Q: How does a binder grip a surface where greasy aromatic rings sit among charged side chains and exposed backbone? That is the problem posed by this bacterial Orn/Lys/Arg decarboxylase C-terminal domain-containing protein.

The target sequence: MGDLRTAFFLAYDDSQCEYLTAQETTEAIAGGRDVVSATFVTPYPPGFPVLVPGQVISRDVLAYMQALDTREIHGYRPDTGYRVFTEAALAEQMTDR

The starting 91-residue minibinder: GLEEKLEEFKEMLEELENLDFDENEEKVAKIYMVAIDFRDELREAEDEEDDDEDDEDEEIREELKEVVGDILFNIARYVIRKNKNITLFRQ

In silico complex, binder last:
């Protein structure tokens, strides 16, 4: 497994990333997928990230995002969803095959 | 110019490395917001053909990317540690 800096580099590569809506993310987690954020997600207020590149999106984070009153969120839009690493990208980082 | 920006971000990185994040969350949030916005500016500037500059400006721009990246990395490590978040990448 690479270090957290590797997640930062992978996040720049659009071919290693995809977008999942909040509902798609919920369904993927329920299906057993580790959904890993490929970007910083920052609601304002408070202007501090709740997700960073390399962080697994937990059900607690999804619940927090759903409860937010604000629409000012850096790195997240409801119509496109969360930028996450593809399963293939993560598999390559765990095993180089 | 770019040299003034580099000095600004180097000062922010040095400040960040000497802060207790738990005691200074508002300041860390301000640094984060400035750094993430400027990262986006650097990405936009990279895509323009008219940004072919002399060797000194290109070197400064690359150093800016490194400093801004280090700021964001330090904040990301804190976010993962503070909330006991799970990562598939070693910190």
């Amino acid at each position: 497994m690479g270090d957290l800096r590797t997640a930062f580099f992978l996040a720049y590569d659009d071919s290693q990333c995809e977008y999942l809506t909040a509902q798609e993310t919920t369904e993927a987690i329920a299906g057993g997928r580790d959904v890993v954020s490929a970007t910083f997600v920052t609601p304002y207020p408070p202007g501090f990230p709740v997700l960073v590149p390399g962080q697994v999106i937990s059900r607690d984070v999804l619940a927090y995002m759903q409860a937010l009153d604000t629409r000012e969120i850096h790195g997240y839009r409801p119509d496109t969803g969360y930028r996450v690493f593809t399963e293939a990208a993560l598999a390559e980082q765990m095993t180089d095959r | 110019g770019l040299e003034e920006k580099l000095e600004e971000f180097k000062e922010m990185l040095e400040e960040l490395e000497n802060l207790d994040f738990d005691e200074n969350e508002e300041k860390v949030a301000k640094i984060y917001m400035v750094a993430i916005d400027f990262r986006d500016e650097l990405r936009e500037a990279e895509d323009e053909e008219d940004d072919d500059e002399d060797d000194e400006d290109e070197e400064i721009r690359e150093e800016l990317k490194e400093v801004v990246g280090d700021i964001l990395f330090n904040i990301a490590r804190y976010v993962i540690r503070k909330n006991k978040n799970i990562t598939l990448f070693r910190q």

A: It needs to cover the rings without leaving polar groups buried and unpaired. This binder approaches with its second and third helices and its tail. All structures and changes in binding here are computed, with none measured. Swaps are always in the binder, while residues with three-letter names are the target's unless stated otherwise.

Q: What do D47N, T87K and F89Y do together?

A: Position 47, on helix 2, has no steady contact. In the tail, the threonine hydrogen-bonds to Gly54's backbone, and the phenylalanine lies against residues including Leu4, Phe85 and Leu90. This candidate ranks higher and becomes the running best. The asparagine hydrogen-bonds to the backbone of Tyr12 and Asp14, the lysine pairs backbones with Val56, and the tyrosine settles against Asp34, Val36, Val56, Leu90 and Met94. Losing a negative charge near Asp14 may help, as may the rearranged tail.

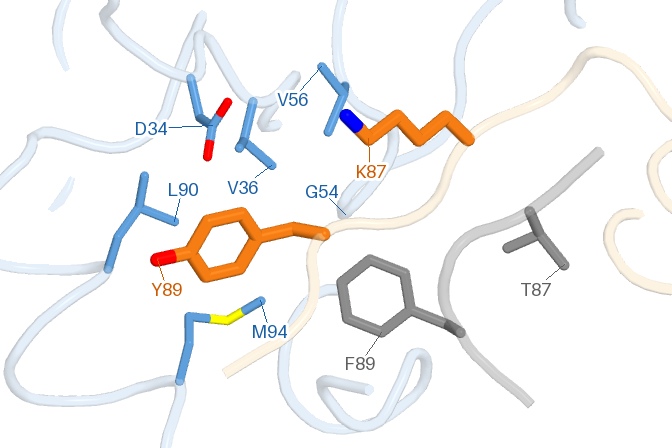
F89Y and T87K near Val36, Gly54 and Val56, with the old binder overlaid on the new pose, old side chains gray, new ones orange and target residues blue. The close-ups each come from a single predicted structure, whose polar contacts are dashed; the discussion ignores those that don't recur across predictions.

Q: What about I36H with A76Y?

A: The helix 2 isoleucine contacts Phe40 and His74, while the helix 3 alanine grazes Leu4, Phe8 and Val52. The pair ranks far lower. No reliable pose emerges, so crowding by tyrosine or burial of a polar histidine is only conjecture.

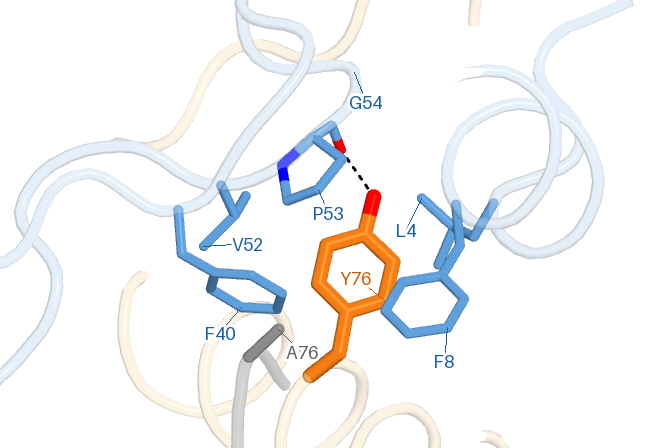
A76Y with Leu4, Phe8, Phe40 and Val52.

Q: And Y32Q with L42I, both on helix 2?

A: The tyrosine spans Phe40, Gly47, Phe48 and Pro49 and hydrogen-bonds to Thr42; the leucine touches Tyr12. Predicted affinity decreases. Isoleucine still reaches Tyr12, and glutamine keeps the hydrogen bond and Pro49 but loses both phenylalanines, suggesting that the ring's breadth matters.

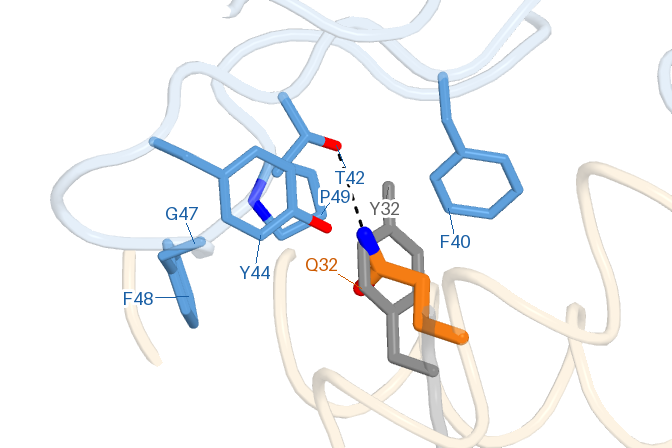
Y32Q with Phe40, Thr42, Phe48 and Pro49.

Q: How do K65E and Q91G fare?

A: The helix 3 lysine rests on Tyr12, and the terminal glutamine on Thr95. The candidate comes out far behind in the prediction. Neither replacement holds a steady contact, and the reversed charge may also suit this acidic target poorly.

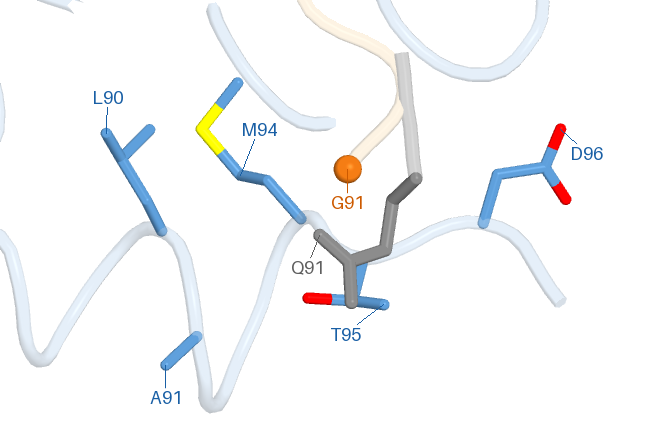
Q91G near Met94 and Thr95.

Q: Suppose helix 3 takes L72F and F73V?

A: The leucine meets Phe40, and the phenylalanine covers Leu4, Arg5 and Phe8. These swaps are expected to reduce affinity sharply. The new ring reaches Phe8 as well as Phe40, but valine retains only Arg5, probably leaving the hydrophobic patch poorly filled.

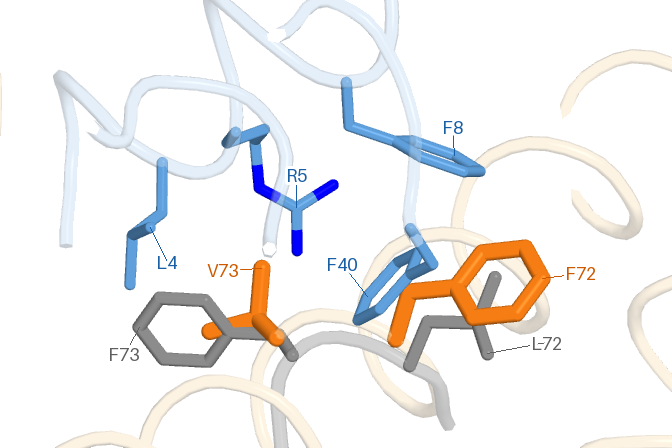
L72F and F73V with Leu4, Arg5, Phe8 and Phe40.

Q: What follows from R43K and I86V?

A: The helix 2 arginine lies against Tyr12 and the like-charged Arg83; the tail isoleucine touches Gln55. Together the swaps are predicted to be strongly deleterious. Lysine keeps Tyr12 and adds a salt bridge to Asp14, and valine keeps Gln55, so these contacts leave the drop unexplained.

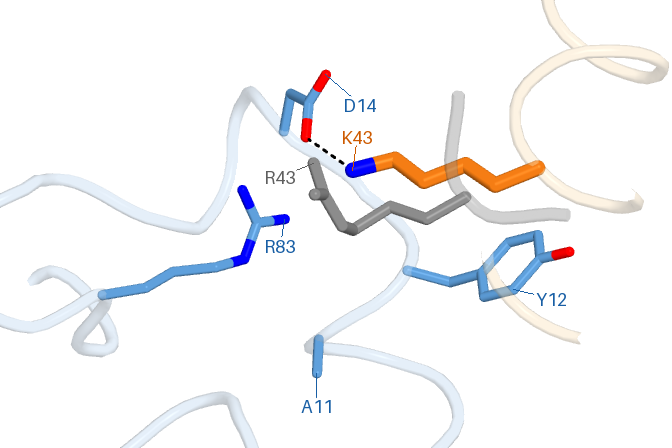
R43K with Tyr12, Asp14 and Arg83.

Q: What happens with A29S and I36L on helix 2?

A: The alanine touches Phe48, and the isoleucine Phe40 and His74. Predicted affinity increases, and this candidate becomes the running best. Serine keeps Phe48 and adds a hydrogen bond to Gly47's backbone, while leucine retains both partners. The added bond or leucine's different branching could be responsible.

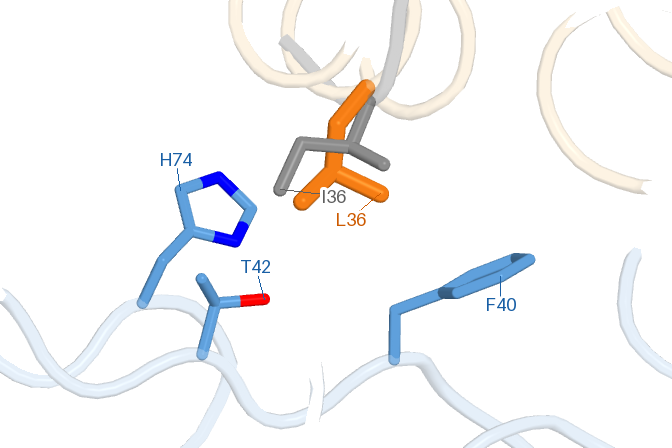
I36L with Phe40, Thr42 and His74.

Q: What about K65M, R77Y and R90G?

A: The lysine contacts Tyr12, the helix 3 arginine contacts Met1, and the tail arginine brushes Asp3 and Met94. The trio ranks much lower. Methionine stays on Tyr12, tyrosine meets Leu4, and glycine just grazes Gly2. Removing three positive charges may weaken attraction to the acidic target.

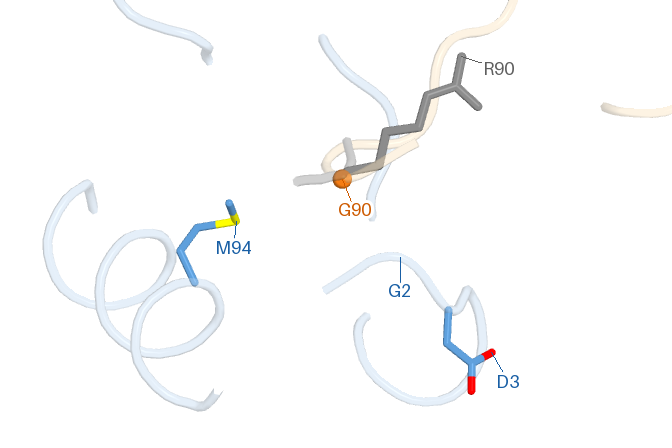
R90G near Gly2, Asp3 and Met94.

Q: And L36V with I75A?

A: The leucine sits against Phe40 and His74, and the helix 3 isoleucine against Pro49. This candidate falls behind in the prediction. Valine keeps both partners, but alanine loses Pro49; the smaller side chains plausibly pack more loosely.

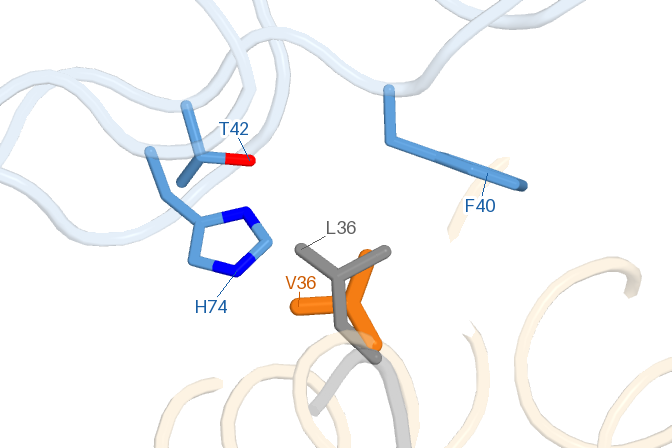
L36V with Phe40, Thr42 and His74.

Q: How do F73L and R90M compare?

A: The phenylalanine contacts Met1, Leu4, Arg5 and Phe8, while the arginine has only glancing contacts. The pair is predicted to be neutral, so the running best stands. Methionine touches Asp3. Leucine holds Leu4 and Phe8, which valine lost, suggesting that hydrophobic reach matters more here than aromaticity.

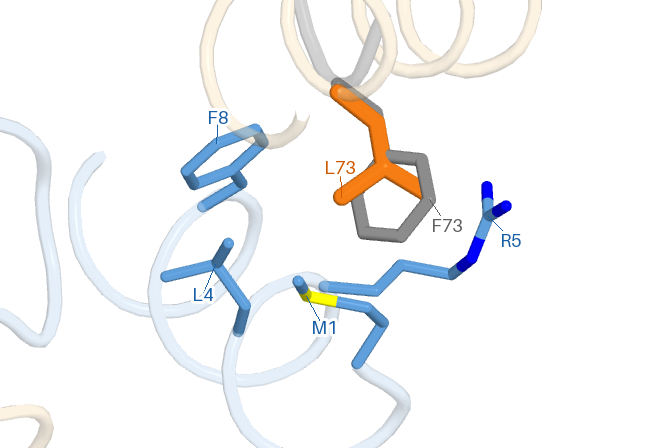
F73L with Met1, Leu4, Arg5 and Phe8.

Q: What comes of L36I, I86D and Q91L?

A: The leucine contacts Phe40 and His74, the isoleucine contacts Gln55, and the glutamine now has no steady partner. Predicted affinity decreases steeply. Position 36 keeps its partners and position 91 gains Met94, but aspartate loses Gln55. Charge in place of a hydrophobic tail residue may be costly.

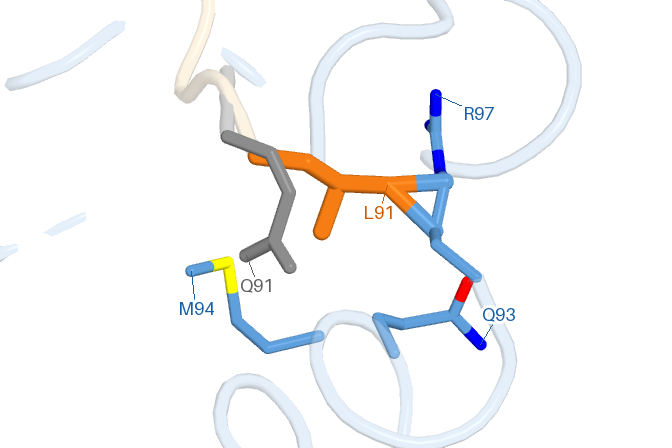
Q91L near Gln93, Met94 and Arg97.

Q: Consider M33Y, D40G and I86Y.

A: On helix 2, the methionine touches Thr42 and His74, and the aspartate hydrogen-bonds to His74; the isoleucine rests on Gln55. The candidate ranks far lower. The tyrosines add Gly47 and Val52 respectively, with the latter also bonding to Gln55's backbone. Glycine, however, gives up the His74 bond and may destabilize the helix.

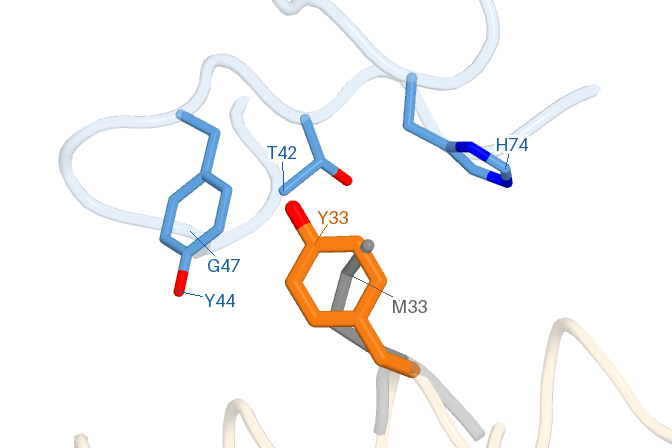
M33Y with Thr42, Gly47 and His74.

Q: What about E25Y with Y89R?

A: The helix 2 glutamate leans on Phe48, and the tail tyrosine sits among Val36, Val56, Leu90 and Met94. The swaps are expected to reduce affinity greatly. The new tyrosine keeps Phe48, but arginine merely skims Met94 and the pose shifts, consistent with losing a hydrophobic anchor.

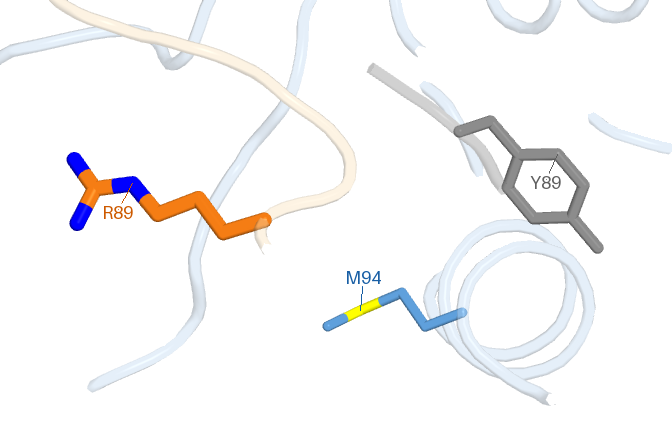
Y89R near Met94, with the old binder overlaid on the new pose.

Q: And L42R with L88F?

A: These leucines contact Tyr12, and Leu4 and Gln55, respectively. The pair comes out far behind in the prediction. Arginine finds no steady partner, while phenylalanine meets Asp3, Leu4 and Gly54, and the binder's Tyr89 loses Val56. Uncovering Tyr12 or displacing the tail could explain it.

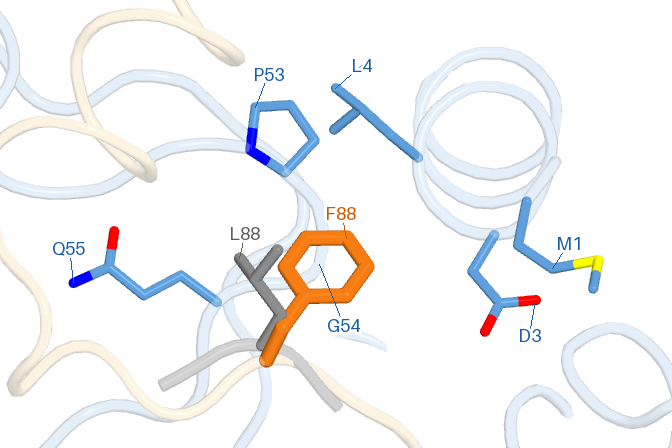
L88F with Asp3, Leu4, Gly54 and Gln55.

Q: What does L36V do alongside E66D?

A: The leucine contacts Phe40 and His74, while the helix 3 glutamate scarcely reaches Phe9. This candidate ranks lower. Both replacements keep those contacts. Valine is common to two candidates that fall behind, hinting that it fills this spot less well, though it never appears alone.

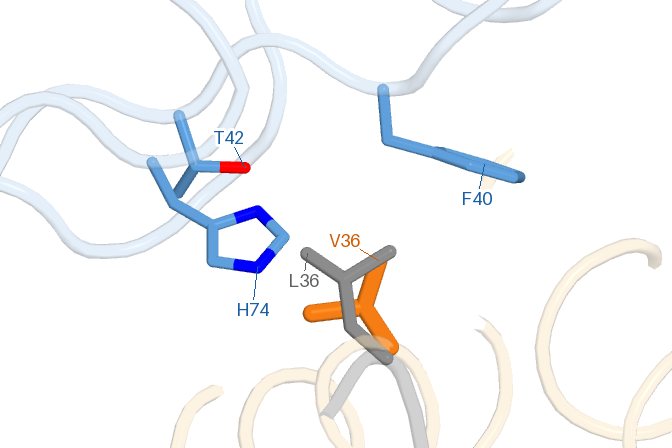
L36V beside Phe40 and His74.

Q: How about L72R, I75K and I86V?

A: The original side chains touch Phe40, Pro49 and Gln55, respectively. The combination is predicted to be severely deleterious. With no trustworthy pose, new contacts are unknown, but two charges facing a hydrophobic surface are a plausible cause.

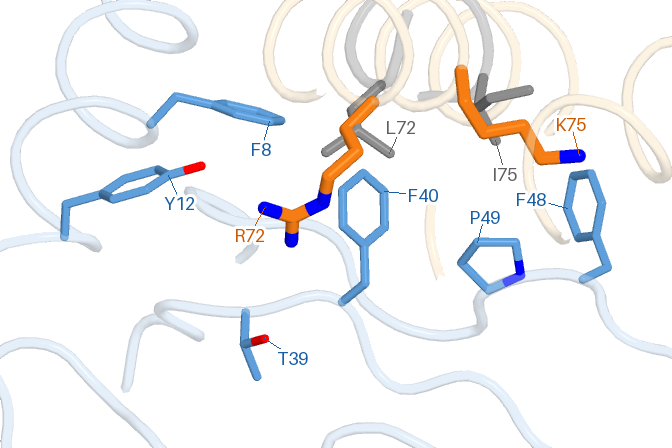
L72R and I75K with Phe8, Phe40, Phe48 and Pro49.

Q: And E25P with K65M?

A: The glutamate touches Phe48, and the lysine Tyr12. Predicted affinity decreases greatly. Methionine keeps Tyr12, whereas proline loses Phe48 and may distort helix 2. Every candidate replacing this lysine ranks far lower, so its charge may also count.

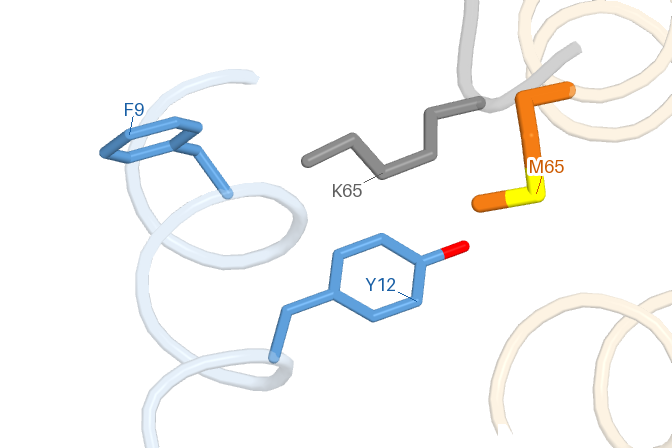
K65M with Phe9 and Tyr12.

Q: Which design is best overall?

A: The one carrying D47N, T87K, F89Y, A29S and I36L. It ranks far higher than the start, and its interface is predicted with confidence.

Its sequence: GLEEKLEEFKEMLEELENLDFDENEEKVSKIYMVALDFRDELREAENEEDDDEDDEDEEIREELKEVVGDILFNIARYVIRKNKNIKLYRQ

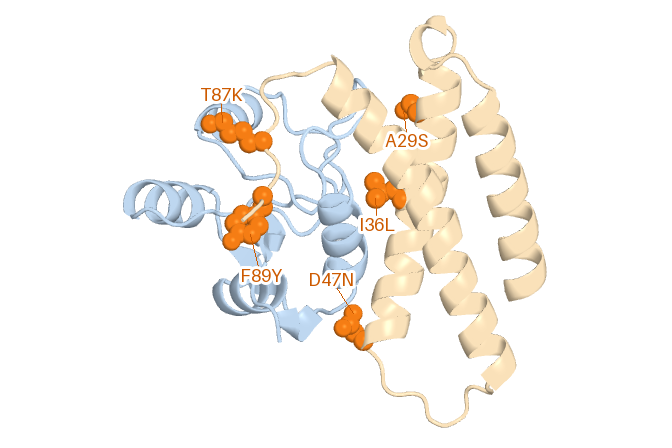
The final complex, with the target pale blue, the binder pale orange and side chains that differ from the start as orange spheres.

Q: So what does this target want from a binder?

A: The predictions favor a hydrophobic center, with binder Tyr32, Leu36, Leu72 and Ile75 over the target's Phe40, Phe48 and Pro49, and phenylalanine or leucine at 73 over Leu4 and Phe8. Around it, they favor backbone hydrogen bonds from binder Ser29 and Asn47, binder Asp40 paired with His74, and binder Leu42, Arg43 and Lys65 around Tyr12. In the tail, they favor isoleucine at 86, backbone pairing at 87, leucine at 88 and tyrosine anchoring position 89.

They disfavor valine at 36 or 73, charges at 72, 75 or 89, bulk at 76, and glycine or proline in helix 2. Because the swaps all come in groups, each single-position preference remains an inference.